# A minibinder against an Aha1-like domain

A methionine on one of the target's helices sits at the heart of this site, in a nonpolar strip lined with valines and edged by glutamates and polar loops. The target is an Activator of Hsp90 ATPase homologue 1/2-like C-terminal domain-containing protein from Gammaproteobacteria, and the binder is a helical miniprotein of 63 residues.

Target sequence: MKTFSVTKQIMINATPEKVFDALTTSDEIVKYYPLNKVVSNWGIGDSVHYKGEVNGEAFTDYGVITEFKRPLTYSYRYWSDNHGTEKTPDNHLTINYTLSLVNGTTELILIQDNITSEEMFTVMNNVVWDMLLNGLKEHMESGMC

Starting binder: PSPRTLRRIRRLVRRLKREGKTKYEIIEAMVAEFQNDIDRKELVGIPLAFYFNPGFLDDPDDQ

The two are predicted to dock like this:
Amino acid sequence: MKTFSVTKQIMINATPEKVFDALTTSDEIVKYYPLNKVVSNWGIGDSVHYKGEVNGEAFTDYGVITEFKRPLTYSYRYWSDNHGTEKTPDNHLTINYTLSLVNGTTELILIQDNITSEEMFTVMNNVVWDMLLNGLKEHMESGMC
Amino acid sequence: PSPRTLRRIRRLVRRLKREGKTKYEIIEAMVAEFQNDIDRKELVGIPLAFYFNPGFLDDPDDQ
Repeated sequence: MKTFSVTKQIMINATPEKVFDALTTSDEIVKYYPLNKVVSNWGIGDSVHYKGEVNGEAFTDYGVITEFKRPLTYSYRYWSDNHGTEKTPDNHLTINYTLSLVNGTTELILIQDNITSEEMFTVMNNVVWDMLLNGLKEHMESGMC
Repeated sequence: PSPRTLRRIRRLVRRLKREGKTKYEIIEAMVAEFQNDIDRKELVGIPLAFYFNPGFLDDPDDQ
């Protein structure tokens, strides 16, 4: 089965510690991502559930944290109930955030892996991730952190 | 978004579907035309919901 991977890079004028905390603090995430609630105990092996709603219809991404190395690496694998797939290991995707300090700013690299649809890859790669990461960047650089 | 803005989005989607546009092309058009009419979180959420359920922007189910 052919799979696709999205890789994105963005520079954020904040420290890696602040960016990492914005990615891993439930009340911060809902300020910049299209989500109502994030539920996790924030440890490797813990669940992380990203909950949102669009046009009155709720959805949940059901995740398990696989890497959590503050302030540099946060990863999880997940399945979403809005993907129209069965909740099986093969239908899980992975998200990896990797942060580094580059010239006084944070370089964030996002990888979304195990995408099984070329159409989904195109939408995520060309539209969605740019909007999500720019939202995070604007949040971090607005002085709210 | 406002009911007015949502009706405009539905009209755009309906027209582009009649023109044979792909889901991706419709999503690009939504972002380009409505980026100033709805907030950023909705601008991501509506195209994603459309991608996973293309019919959610068709005629509302008026019982």

All structures and effects described here come from computation, and none from experiment. Each round mutates the running best, initially the starting binder, and is compared with it.

## Helix 3 and its neighbors

Round 1 combines R40Y, L48N and F52L. The binder's Arg40 lies against target Gly135 and forms a salt bridge with Glu138, its Leu48 touches target Val128, and its Phe52 rests on target Asn82, His83 and Met120. The combination is predicted to be damaging, and no reliable bound arrangement emerges. Losing a charge pair, making a nonpolar contact polar and removing a ring could each contribute.

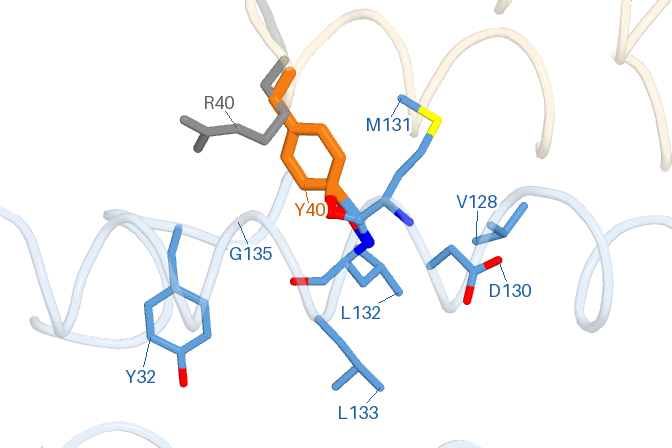
R40Y near target Met131, Leu132 and Gly135, with the old side chain in gray, the new one in orange and target residues in blue. In every panel, a dashed line is a polar contact in that particular model; the description keeps to bonds found in a majority of the models.

Round 2 tries I27K, I46L and F52K. Ile27, on binder helix 2, covers target Val123 and Val127, while binder Ile46 only grazes target Val54 and Phe52 sits by target His83 and Met120. Predicted affinity falls, and the binder cannot be placed with confidence. Both lysines bring charge where nonpolar side chains lay against the target, which plausibly costs more than the mild change at position 46.

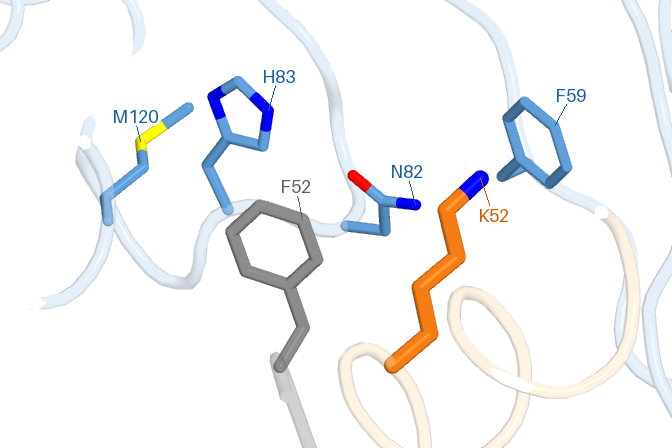
F52K laid onto the earlier design's pose, beside target Phe59, Asn82, His83 and Met120.

In round 3, R40K alone replaces the binder arginine that pairs with target Glu138. The variant is expected to be a weaker binder, and its docking is uncertain. Lysine keeps the positive charge, so the position seems to need more than that, perhaps arginine's longer reach and its flat group of hydrogen-bond donors.

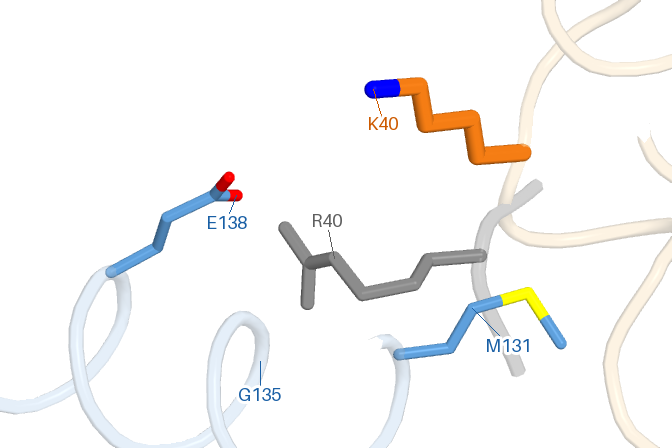
R40K laid onto the earlier design's pose, with target Met131, Gly135 and Glu138.

Round 4 introduces L43F, L48K and F56Q. Binder Leu43 contacts target Met131, Leu48 meets target Val128, and Phe56, in the loop after binder helix 3, leans on target Val54 and Asn55. This set is expected to reduce affinity. With no trustworthy model of the complex, the candidates are crowding at Met131, a charge beside Val128 and lost aromatic cover on Val54.

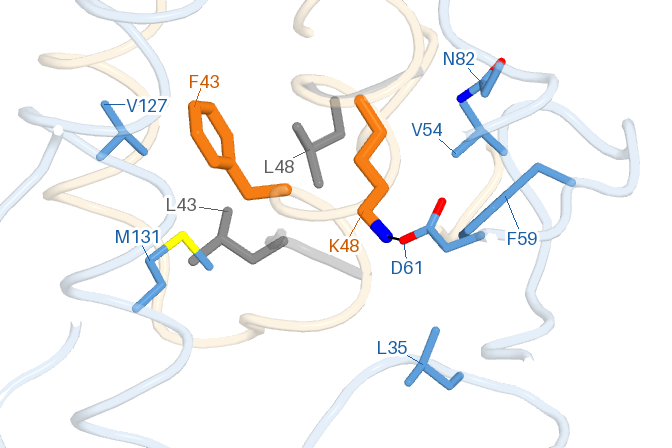
L48K and L43F among target Val54, Phe59, Asn82, Val127 and Met131.

Round 5 makes R40F, A49W and Y51N. Binder Arg40 pairs with target Glu138, and the small Ala49 touches target Val54. Binder Tyr51 lies over target Glu119, Met120 and Val123, hydrogen bonding to Ser117 and the Met120 backbone. Together the mutations are predicted to be damaging, leaving the binding mode unresolved. Phenylalanine cannot form the salt bridge and asparagine is probably too short to replace tyrosine, while the tryptophan's own effect is unknown.

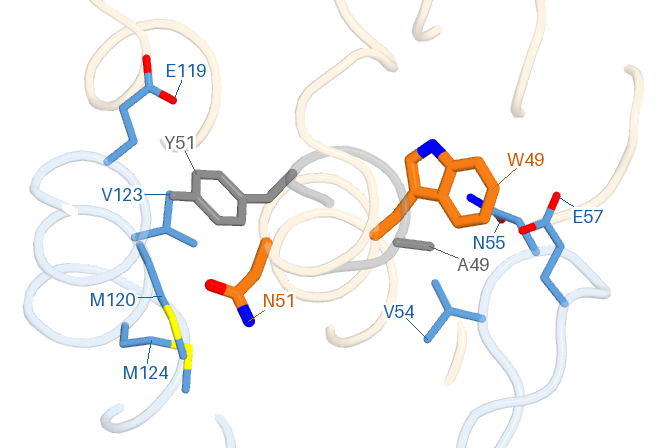
Y51N and A49W near target Val54, Glu57, Glu119, Met120 and Val123.

## Helices 1 and 2

Round 6 tests R7K on binder helix 1, where Arg7 has no lasting contact with the target. Predicted affinity rises, and this variant becomes the running best. Lys7 also makes no steady contact, so the interface offers no explanation for the gain.

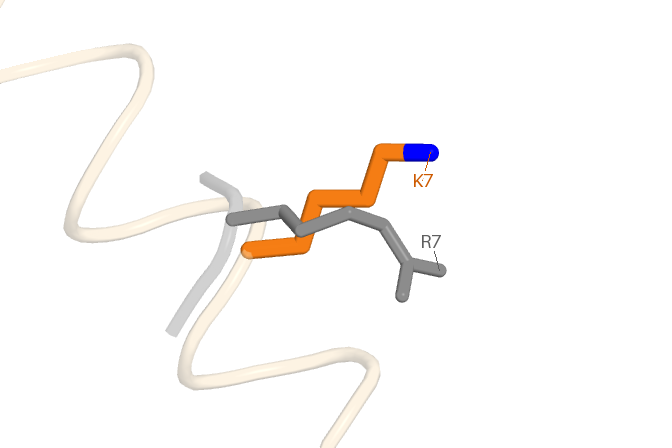
R7K, with no target residue close enough to be drawn.

Round 7 pairs L6Y with Y24Q. Binder Leu6 just brushes target Asn55, whereas Tyr24 on helix 2 spreads across target Thr122, Val123 and Asn126 and hydrogen bonds to Asn126. The pair is predicted to be severely damaging, and no dependable pose is found. Tyr24 has much more contact to lose, making it the likelier cause, although this round cannot separate the two.

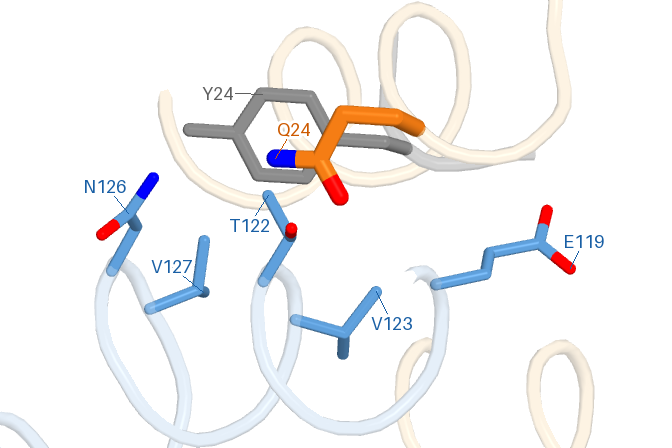
Y24Q laid onto the earlier design's pose, facing target Thr122, Val123, Asn126 and Val127.

Round 8 makes the single mutation R10Y, at a binder arginine that only skims target Asn55. It is expected to reduce affinity. Tyr10 finds no steady partner, and contacts shift elsewhere. Binder Arg40, Pro47 and Leu48 gain target Met131, Val127 and Met124, respectively, while binder Lys23, Arg40 and Ile46 lose target Glu119, Gly135 and Val54. These scattered changes give no clear reason for the decline.

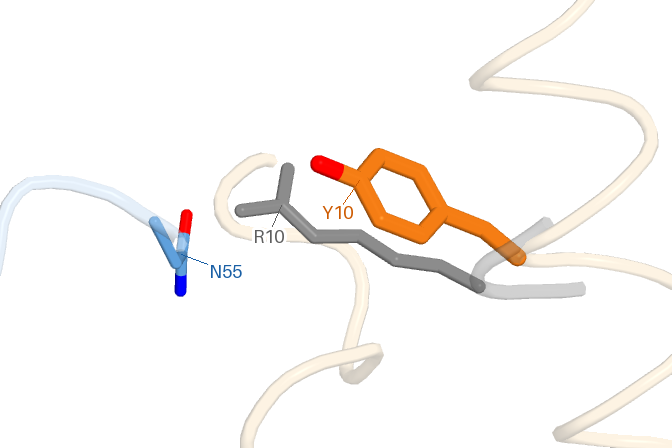
R10Y beside target Asn55.

Round 9 brings together R10D, Y24Q and Y51L. Binder Arg10 is at the fringe by target Asn55, Tyr24 bonds to target Asn126, and Tyr51 bonds to target Ser117 and the Met120 backbone. A much weaker binder is expected, with no convincing placement on the target. Removing both tyrosines probably strips packing and hydrogen bonds from the same target helix, and the charge reversal at position 10 may add to the cost.

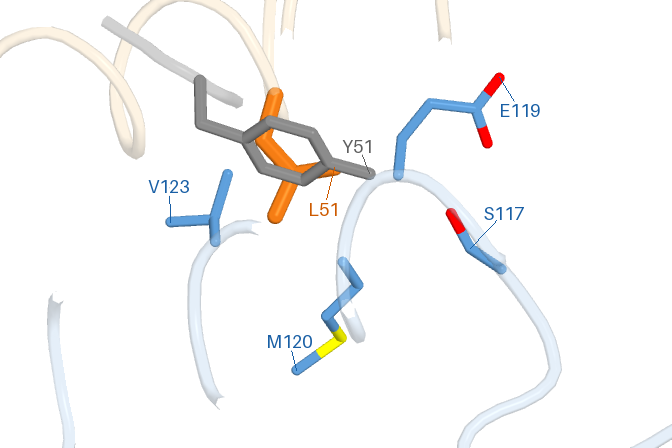
Y51L with target Ser117, Glu119, Met120 and Val123.

Round 10 changes only the binder tyrosine lying on target Thr122, Val123 and Asn126, through Y24N. Predicted affinity falls steeply, and the complex is no longer modelled reliably. Asparagine can hydrogen bond, but it lacks the ring's reach and broad surface. Glutamine also lacks that surface, so a need for the ring would fit both Y24Q rounds as well.

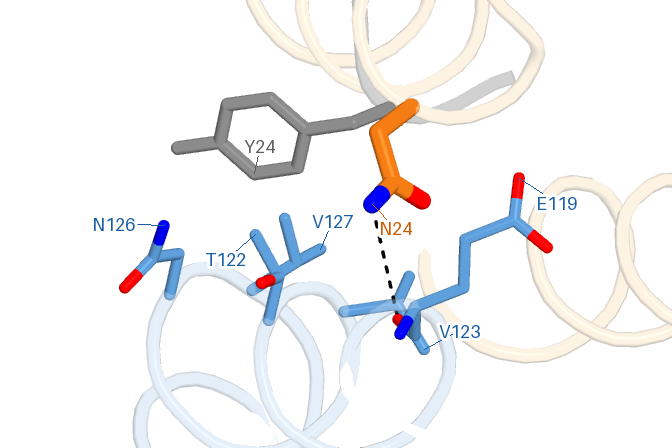
Y24N facing target Thr122, Val123, Asn126 and Val127.

## The valine strip and its polar rim

Round 11 applies M30I, L48I and A49K. Binder Met30 has no regular target contact, Leu48 sits on target Val128, and Ala49 touches target Val54. The trio is predicted to be advantageous and joins R7K in the running best.

Ile30 still has no steady contact, Ile48 stays on Val128, and Lys49 keeps Val54 while adding a salt bridge to target Glu57. Binder Val44 also reaches target Val128, Arg40 trades target Gly135 for Met131, and Ile46 leaves Val54. Lysine suits this rim, since its hydrocarbon stem can lie on a valine while its tip meets an acid. That is a plausible source of the gain, though none of these mutations is tested alone.

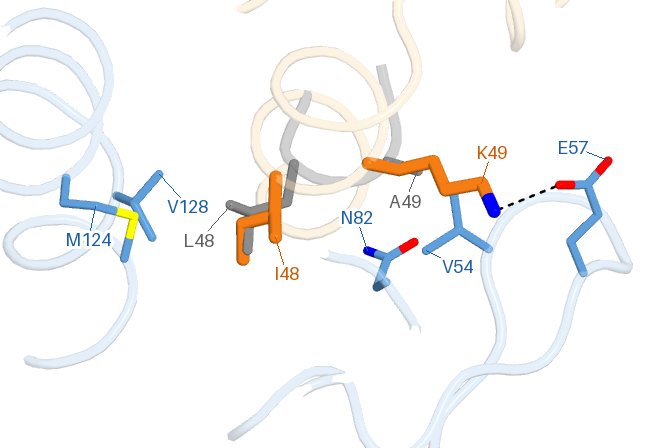
A49K and L48I with target Val54, Glu57, Asn82, Met124 and Val128.

Round 12 combines R10S, at the binder's faint contact with target Asn55, and I48S, at its packing against target Val128. The result is expected to be a weaker binder. Ser10 has no steady contact, and Ser48 only grazes target Asn82 and Val128. Binder Pro47 gains target Val127, but Val44 slips off Val128 and Arg40 off Met131. Together with the earlier asparagine and lysine variants, this suggests that position 48 needs nonpolar bulk, though each came with other mutations.

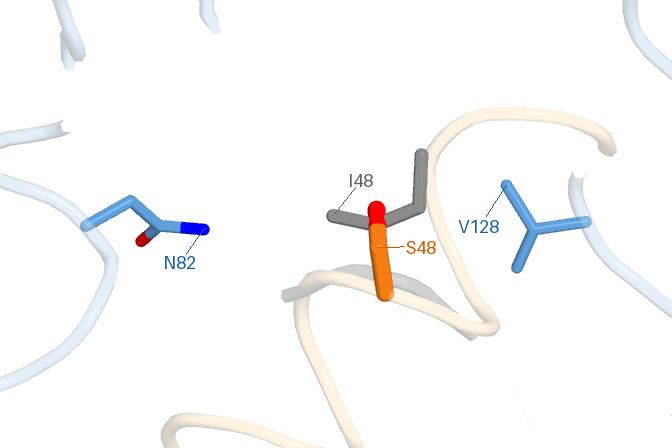
I48S beside target Asn82 and Val128.

Round 13 tests K41R and F52L. Binder Lys41 hydrogen bonds to the backbone of target Val30 and runs along Lys31, Tyr32, Tyr33 and Pro34, while binder Phe52 covers target Asn82, His83 and Met120. The pair is expected to reduce affinity sharply.

Arg41 keeps the lysine's contacts and adds a bond to the target's Lys31 backbone, whereas Leu52 loses Asn82. Binder Pro47 and Ile48 pick up target Val127 and Met124, but helix 2 loosens: Lys23 leaves target Glu119, and Tyr24 and Ile27 leave Val123. Either mutation might shift the binder enough to outweigh the extra hydrogen bond.

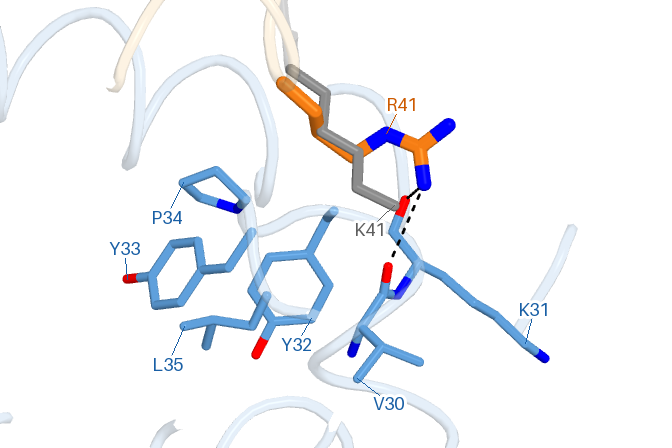
K41R along target Val30, Lys31, Tyr32, Tyr33 and Pro34.

## Along the target helices from Glu119 to Met131

Round 14 makes R10E, K23R and Y51H. Binder Arg10 is barely in reach of target Asn55, Lys23 lies against target Glu119, and Tyr51 packs against Glu119 and Met120 while bonding to Ser117 and the Met120 backbone. Predicted affinity drops a long way, and no firm pose remains. Histidine is shorter than tyrosine and may miss those bonds, as asparagine and leucine would, but the other mutations could share the blame.

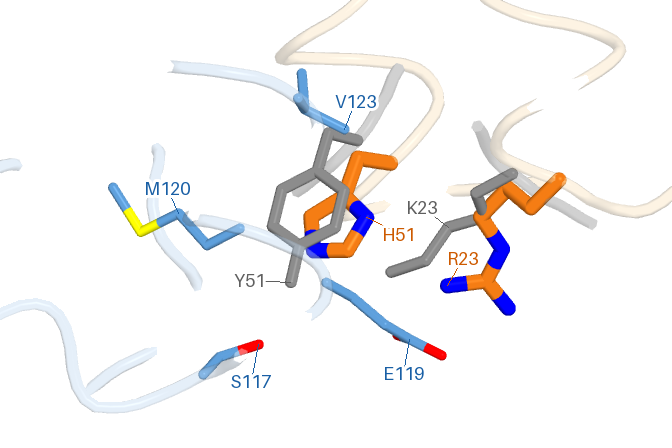
Y51H and K23R near target Ser117, Glu119, Met120 and Val123.

Round 15 pairs I27L with N53A. Binder Ile27 sits against target Val123 and Val127, and Asn53, just past helix 3, has no persistent target contact. These modest-looking changes are predicted to be highly damaging, with the binder's position left in doubt. Leucine's different branching may fit the valines poorly, or the asparagine may help shape the binder's loop.

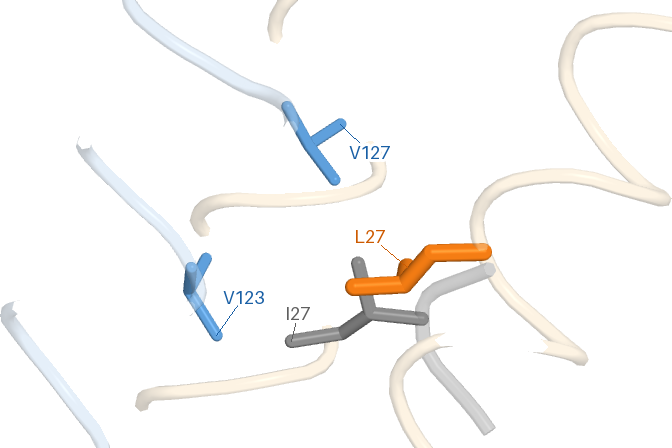
I27L against target Val123 and Val127.

Round 16 combines R10Y with P47L. Binder Arg10 brushes target Asn55, and Pro47, within helix 3, makes only glancing contact with target Val128. The variant is expected to be a much stronger binder and becomes the running best.

Leu47 now packs against target Met131, binder Val31 loses its contact with that methionine, and Tyr10 has no steady partner. Leucine offers a larger nonpolar surface and restores the backbone hydrogen-bond donor that proline lacks, which may steady the helix. Because R10Y alone lowered predicted affinity in an earlier design, P47L is the likelier source of the gain, although it is never tested by itself.

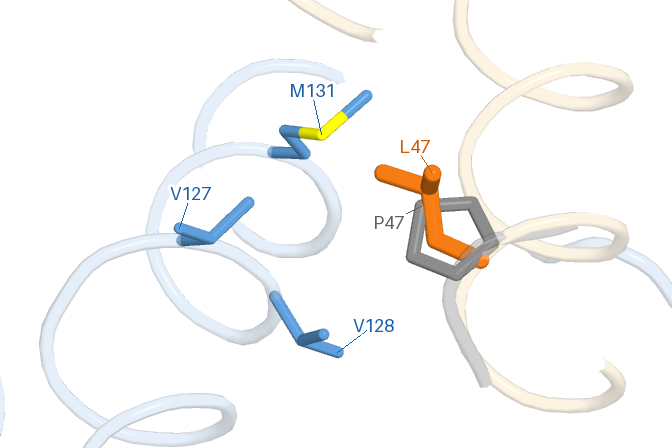
P47L beside target Val127, Val128 and Met131.

## The resulting interface

The best design overall is that of round 16, carrying R7K, R10Y, M30I, P47L, L48I and A49K. Its interface is modelled with confidence, and its predicted affinity is far above that of the start.

Final binder: PSPRTLKRIYRLVRRLKREGKTKYEIIEAIVAEFQNDIDRKELVGILIKFYFNPGFLDDPDDQ

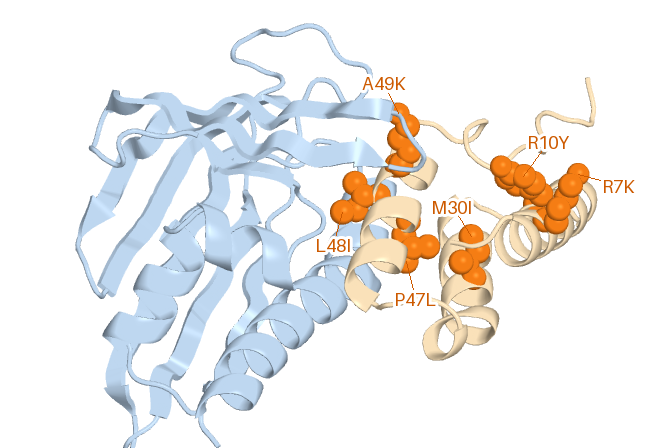
The final complex, with the target in pale blue, the binder in pale orange and side chains that differ from the start as orange spheres.

The predictions favor aliphatic side chains over the target's nonpolar center. Binder Leu43, Val44 and Leu47 surround target Met131, Val44 and Ile48 cover Val128, and Ile27 meets Val123 and Val127. Aromatic rings are favored around that center, with binder Tyr24 at target Asn126, Tyr51 at Met120, Phe52 at Asn82 and His83, and Phe56 at Val54.

At the rim, the favored design uses long, positive side chains: binder Arg40 at target Glu138, Lys49 at Glu57, Lys23 at Glu119 and Lys41 at the Val30 backbone. Binder Lys49 and Asn53 also hydrogen bond to target Asn82 in the final model.

Single mutations give the clearest case for keeping Tyr24 and Arg40. Combined mutations argue, less directly, against polar or charged residues at binder positions 27 and 48, against giving up Tyr51 or Phe52, and against assuming that a similar side chain will fit equally well.